# Designing a minibinder against a Gordonia chorismate mutase domain

The target is a chorismate mutase domain-containing protein from Gordonia.

Target sequence: MRSGTSVRGKITSVSTSDDRPGAGSPFEPHAYGLDVDVDALPDDIEVLRREIDRMDALILAAIKQRSAVSKKIGRTRMASGGPRLVHSREVKVLERFSDLGQEGHTLAMLLLRLGRGPLGR

Starting binder: MSAANKRFEKFLLREIKIIFKDLKIIQKKPLSKKERDDGFEQIENFASLIEIKAKAYKQPDKVFKSVEKFYKALEKAEKKS

A model of the two together, with the target as the first chain:
């Protein structure tokens, strides 16, 4: 079963899409090489390093985009003049990373910080 | 305390130092009252996340005392602004 992890729009193409307001388009792991069977990879260090480099590029790009979207959320909240927010959403972000244990929560807290900056930067 | 839990203690204490630095930045920057209050709220919320995880992983008293110290500094800064 192919698992989608995104609520992005249309399913027919994922790589050219912005964050569309539509519901339902699942994340396509195979389109990004995230469904690779690691045990089937060659025992060749240079091949494995290239796979790490590819994963690092994906991770960095996702982090940058996440940070930009998070900062836009902050600006939007400021413009609406809303009261002090209950941070139940941020708790949910932490729980997303629980599969990685304490290290996962460390990563999640760093992602939350990257999306805020000192004053939302 | 396990090695992993000790690493997490160090991480949380570092995060507390960062929000102390953020507090000083918020106080010094030429911000509107709305922007300053938002900055205070953001770092207060982050302190709460630190406290939640400190409880979940049964961190030592010095982590909670450091969070309490931050809240007192935040309250003082809010009264001045």
């Amino acid at each position: 079963m192919r698992s989608g992890t995104s609520v992005r729009g249309k399913i027919t193409s994922v790589s050219t899409s912005d964050d569309r307001p539509g519901a339902g388009s699942p994340f396509e792991p195979h389109a990004y090489g995230l469904d690779v069977d690691v045990d089937a990879l060659p025992d060749d260090i240079e091949v494995l390093r290239r796979e790490i480099d590819r994963m690092d590029a994906l991770i960095l790009a996702a982090i940058k985009q996440r940070s930009a979207v998070s900062k836009k959320i902050g600006r939007t909240r400021m413009a609406s003049g809303g009261p002090r927010l209950v941070h139940s959403r941020e708790v949910k972000v932490l729980e997303r990373f629980s599969d990685l244990g304490q290290e996962g929560h460390t990563l999640a807290m760093l992602l939350l910080r990257l999306g805020r900056g000192p004053l939302g930067r | 305390m396990s090695a992993a839990n000790k690493r997490f203690e160090k991480f949380l204490l570092r995060e507390i130092k960062i929000i102390f630095k953020d507090l000083k930045i918020i106080q010094k920057k030429p911000l509107s009252k709305k922007e300053r209050d938002d900055g205070f709220e953001q770092i207060e919320n982050f302190a709460s996340l630190i406290e939640i995880k400190a409880k979940a992983y049964k961190q030592p008293d010095k982590v909670f005392k450091s969070v309490e110290k931050f809240y007192k500094a935040l309250e003082k800064a809010e009264k001045k602004s």

All structures and changes in binding described here come from computation, not experiment.

## 1. R7W/Q42E/Y57W

On binder helix 1, Arg7 forms a salt bridge with target Glu103. On helix 2, Gln42 makes a backbone hydrogen bond with target Arg116, and Tyr57 lies against target Gln102 and His105. The variant comes out far behind the start in the prediction. It has no reliable pose, so no single mutation can be blamed.

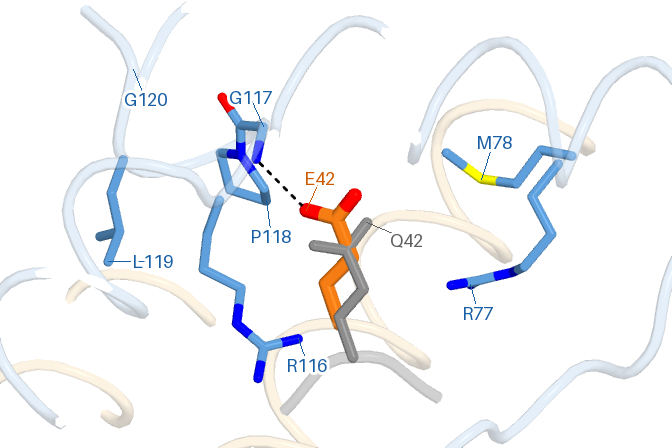
Q42E near target Arg77 and Arg116, with the old side chain gray, the new one orange and target residues blue. The close-ups each come from a single predicted structure, whose polar contacts are dashed; the text goes by what most predictions agree on, which may be fewer bonds.

## 2. E15P/I19V/I26S

Along helix 1, Glu15 pairs with target Arg113, Ile19 grazes that arginine, and Ile26 meets target Leu119. Predicted affinity is far lower, and the starting design stays. The new contacts are uncertain, but proline removes a charge and probably distorts the helix.

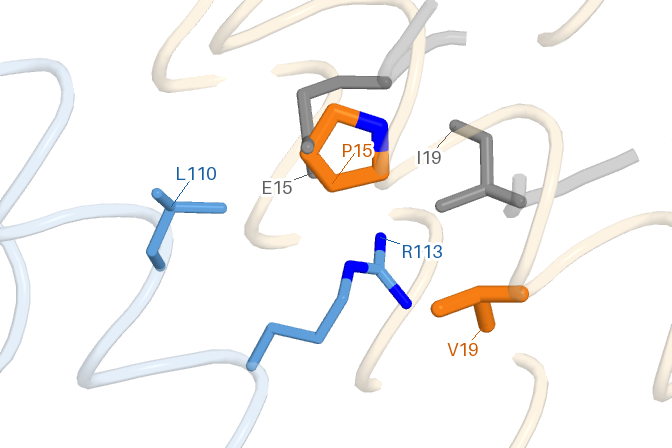
E15P/I19V overlaid on the earlier pose, beside target Leu110 and Arg113.

## 3. E15Q/K34Y/G39N

Glu15, the partner of target Arg113, becomes neutral. On helix 2, Lys34 contacts target Met78, while Gly39 just reaches target Leu119. The calculation favors this variant, making it the best design so far.

Tyr34 keeps the methionine contact and hydrogen-bonds to the backbone of target Gly82, and Asn39 settles against the leucine. These gains may outweigh the lost salt bridge.

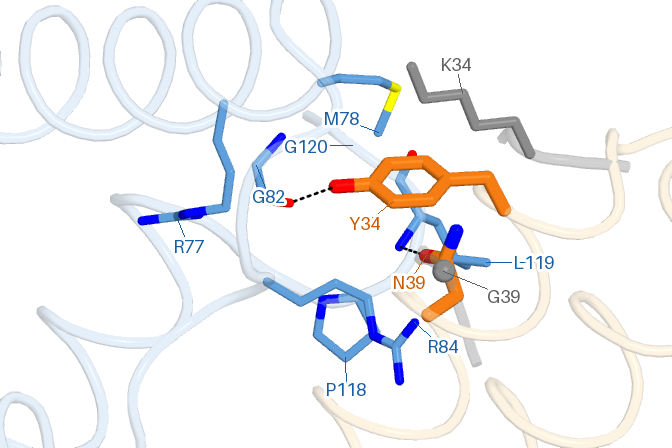
K34Y/G39N with target Met78, Gly82 and Leu119.

## 4. Q15E/D22E

On helix 1, Gln15 only brushes target Arg113, which pairs with binder Asp22. The mutations are predicted to improve binding, and both are kept.

Glu15 recovers its salt bridge, while the longer Glu22 reaches target Arg116 and Leu119. Giving each arginine its own acidic partner plausibly helps.

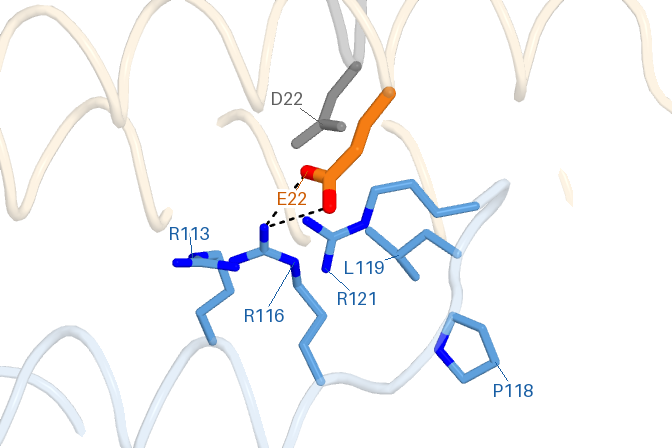
D22E with target Arg113, Arg116 and Leu119.

## 5. E22D/E41D/L49Y

Binder Glu22 and Glu41 pair with target Arg116 and Arg84, respectively. Leu49, on helix 2, nestles among target His87, Glu90, Val91 and Leu94. The calculation strongly disfavors this variant.

Asp22 switches to target Arg121, Asp41 keeps its partner, and Tyr49 hydrogen-bonds to target Glu90. These contacts do not readily explain the setback, though tyrosine may be too bulky here.

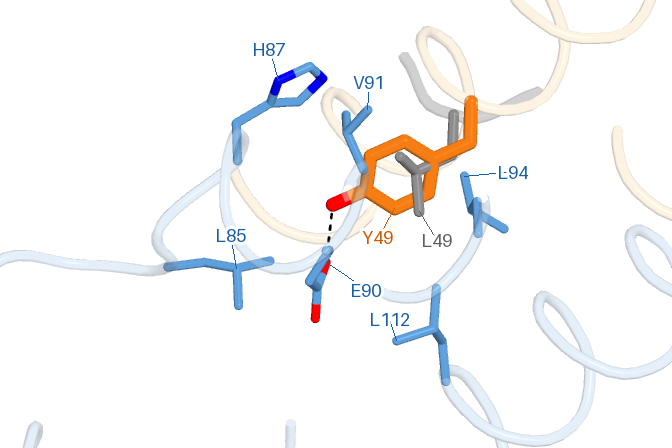
L49Y among target His87, Glu90, Leu94 and Leu112.

## 6. E41F/L49G/I50T

On helix 2, Glu41 pairs with target Arg84, Leu49 sits by target Val91 and Leu94, and Ile50 touches target Met109. The mutations are predicted to impair binding severely. No dependable pose emerges, perhaps because a charge and much of the nonpolar surface at positions 49 and 50 vanish together.

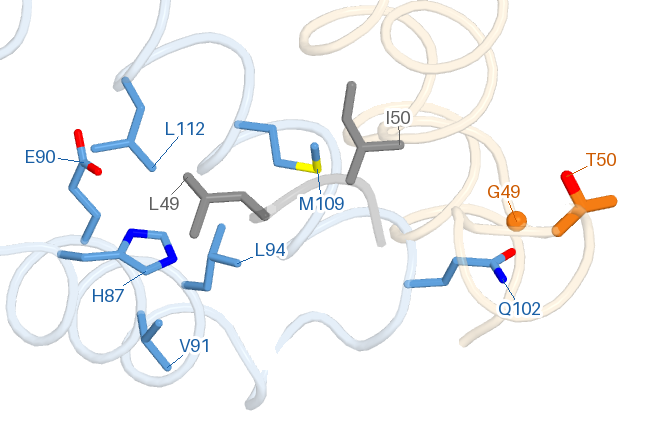
L49G/I50T overlaid on the earlier pose, with target Val91, Leu94 and Met109.

## 7. L12F/L49V/Y57R

Leu12, on helix 1, contacts target Met109. Binder Leu49 lies against target Val91 and Leu94, and Tyr57 hydrogen-bonds to target Gln102 and His105. In the prediction, this variant falls far behind the best design so far.

Its placement is uncertain. Valine is shorter than leucine and less suited to helices, but either other mutation could be responsible.

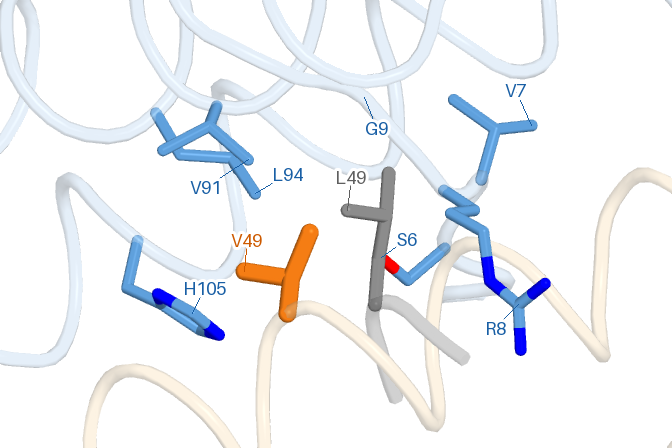
L49V with target Val91, Leu94 and His105.

## 8. A4S/Y34N/K53L

Ala4, early in helix 1, skims target Gln102, and Tyr34 covers target Met78 and Gly81. Lys53, on helix 2, runs along target Leu94 and His105 and pairs with target Glu95. Predicted affinity is much lower. Without a trustworthy pose, losing the ring cannot be separated from losing the charge or adding serine.

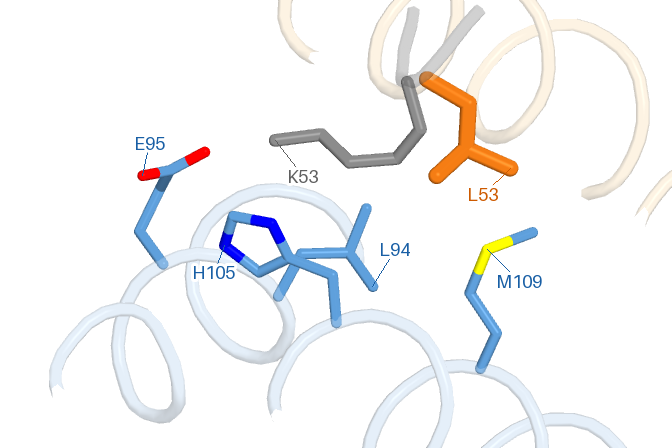
K53L overlaid on the earlier pose, with target Leu94, Glu95 and His105.

## 9. E41D/I52F/K53L

On helix 2, Glu41 and Lys53 form salt bridges with target Arg84 and Glu95, while Ile52 scarcely reaches target His87 and Val91. This variant comes out ahead in the prediction and becomes the best design so far.

Phe52 presses against target Val91 and Leu94, Leu53 meets target Leu94, His105 and Met109, and Asp41 pairs with target Arg2. Fuller coverage of the hydrophobic patch probably repays the lost lysine charge. K53L also appears in variant 8, so the accompanying mutations matter.

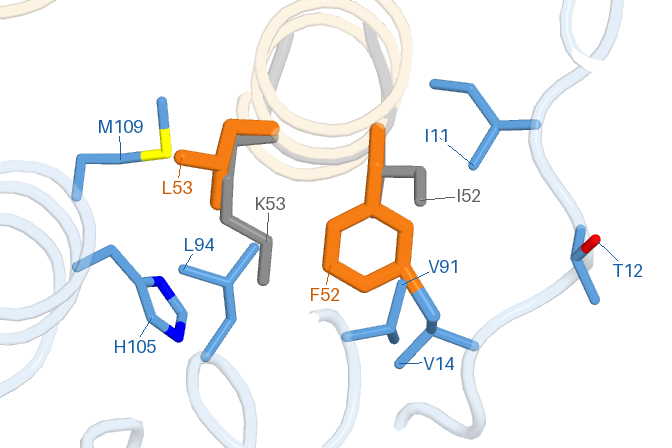
I52F/K53L with target Val91, Leu94 and Met109, the old binder overlaid on the new pose.

## 10. D38E/I43M

On helix 2, Asp38 pairs with target Arg77 and touches target Met78, while Ile43 grazes target Arg116. The calculation disfavors the pair.

Glu38 loses the salt bridge, and Met43 finds no lasting contact. The shorter acid may simply fit position 38 better.

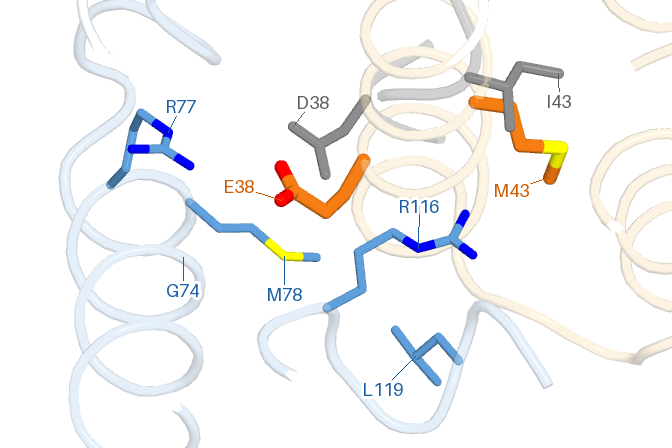
D38E/I43M with target Arg77, Met78 and Arg116.

## 11. Y57S/L74W

Binder Tyr57 hydrogen-bonds to target Gln102 and His105, whereas Leu74, on helix 3, has no stable target contact. Predicted affinity is essentially unchanged, and neither mutation is kept.

Ser57 retains only a glancing contact, and Trp74 gains none. Either the tyrosine is dispensable or new contacts elsewhere, such as binder Phe8 against target His105, compensate.

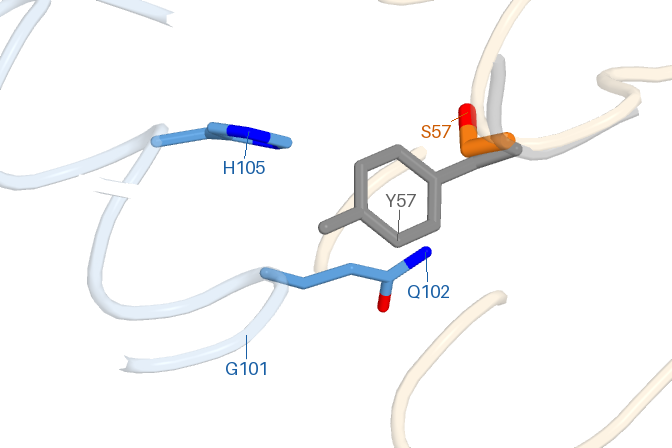
Y57S beside target Gln102 and His105.

## 12. A4S/Y34M/Y71Q

Binder Ala4 brushes target Gln102, Tyr34 covers target Met78 and Gly81, and Tyr71 sits outside the interface on helix 3. The variant comes out about level in the prediction and is set aside.

Ser4 hydrogen-bonds to the glutamine, and Met34 covers the same two residues, suggesting that position 34 needs no ring.

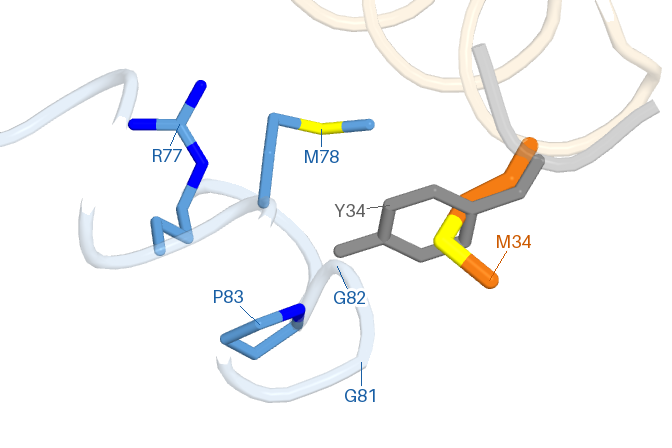
Y34M beside target Met78, Gly81 and Gly82.

## 13. N5H/Q42R/E75K

Asn5, on helix 1, lightly touches target Gln102, and Gln42 rests against target Leu85 and Arg116. Binder Glu75, on helix 3, has no steady partner. Together the mutations are predicted to impair binding.

Neither His5 nor Lys75 holds a target contact. Arg42 brings positive charge close to target Arg77, making repulsion a likely contributor.

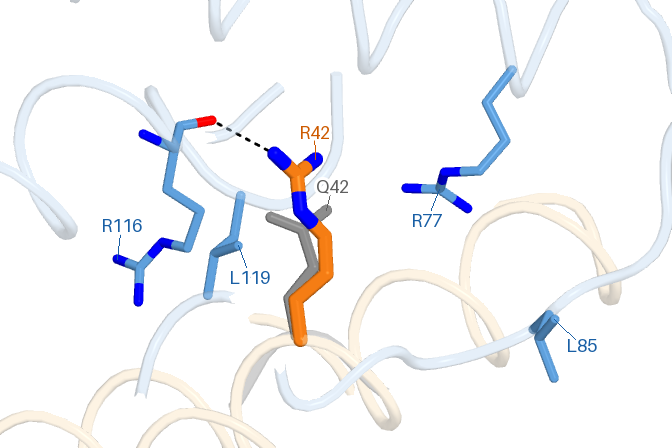
Q42R among target Arg77, Leu85 and Arg116.

## 14. E15A/N39L/Y71W

Binder Glu15 pairs with target Arg113, Asn39 skims target Leu119 and Gly120, and Tyr71 is off the interface. Predicted affinity is far lower.

Leu39 leans on target Leu119, but Ala15 and Trp71 make no lasting contact, and binder Asp38 loses its bridge to target Arg77. Lost charge pairing probably matters, although binder Glu22 takes over Arg113 on the target and variant 3 tolerates a neutral position 15.

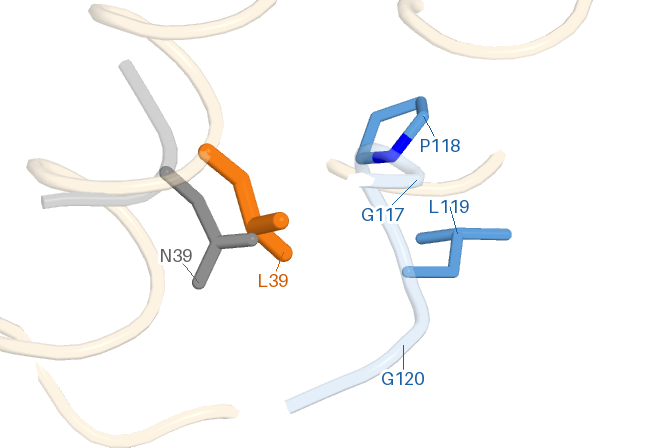
N39L beside target Leu119 and Gly120.

## 15. F8L/Y71I

Phe8, on helix 1, lies against target Gln102, while binder Tyr71 has no regular target contact. The calculation shows no clear preference, so the best design so far stands.

Leu8 preserves the contact and Ile71 stays off the interface. A smaller hydrophobic residue apparently suffices at position 8.

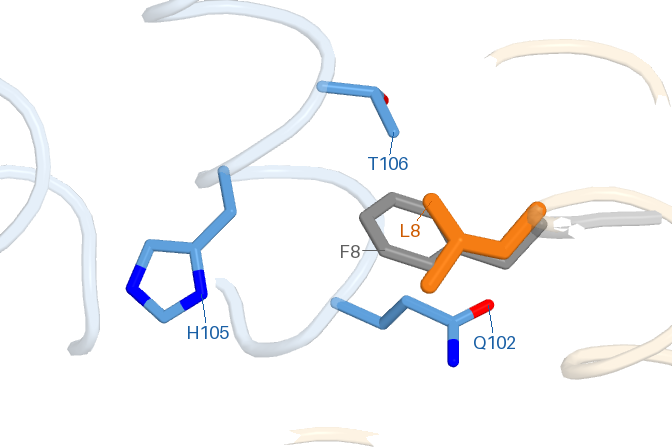
F8L with target Gln102, His105 and Thr106.

## 16. Y34L/Y57H

At opposite ends of helix 2, Tyr34 contacts target Met78, Gly81 and Gly82, and Tyr57 contacts target Gln102 and His105. Predicted affinity is higher, and both mutations are kept.

Leu34 retains the methionine contact, and His57 retains both partners. Binder Asp41 also gains a salt bridge to target Arg84 and a hydrogen bond to the backbone of target Leu85. Smaller side chains may let the helix seat better, though neither mutation is tested alone.

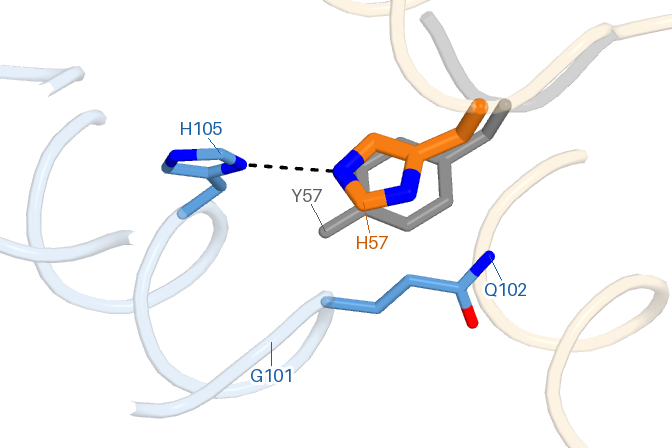
Y57H beside target Gln102 and His105.

## What this target wants

Variant 16 is the best overall, far ahead of the start in the prediction, and carries D22E/K34L/G39N/E41D/I52F/K53L/Y57H.

Final binder: MSAANKRFEKFLLREIKIIFKELKIIQKKPLSKLERDDNFDQIENFASLIEFLAKAHKQPDKVFKSVEKFYKALEKAEKKS

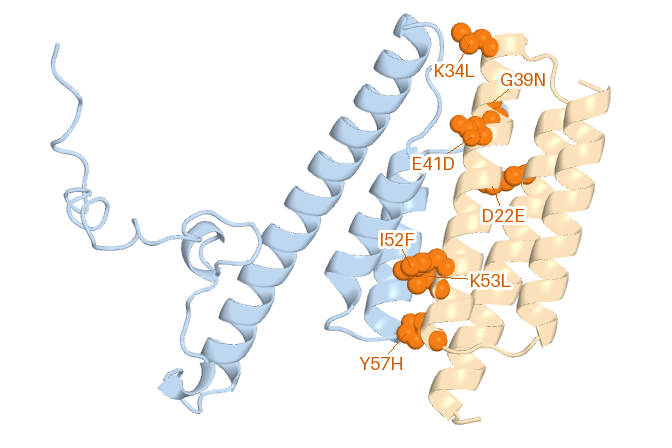
The final complex, with the target pale blue, the binder pale orange and side chains that differ from the start as orange spheres.

The predictions favor a hydrophobic center, with binder Phe11, Phe46, Leu49, Phe52 and Leu53 covering the patch around target Val91, Leu94 and Met109. Beside it, they favor acids of suitable length: binder Glu15, Glu22, Asp38 and Asp41 pair with target Arg113, Arg116, Arg77 and Arg84, respectively. At the edges, a side chain with ample nonpolar surface suits position 34 and histidine suits 57, though both allow alternatives.

The calculations argue against positive charge at 42, a longer acid at 38, and proline or alanine at 15. Every variant replacing binder Leu49 also fares much worse. Because these mutations all come in combinations, each warning remains an inference.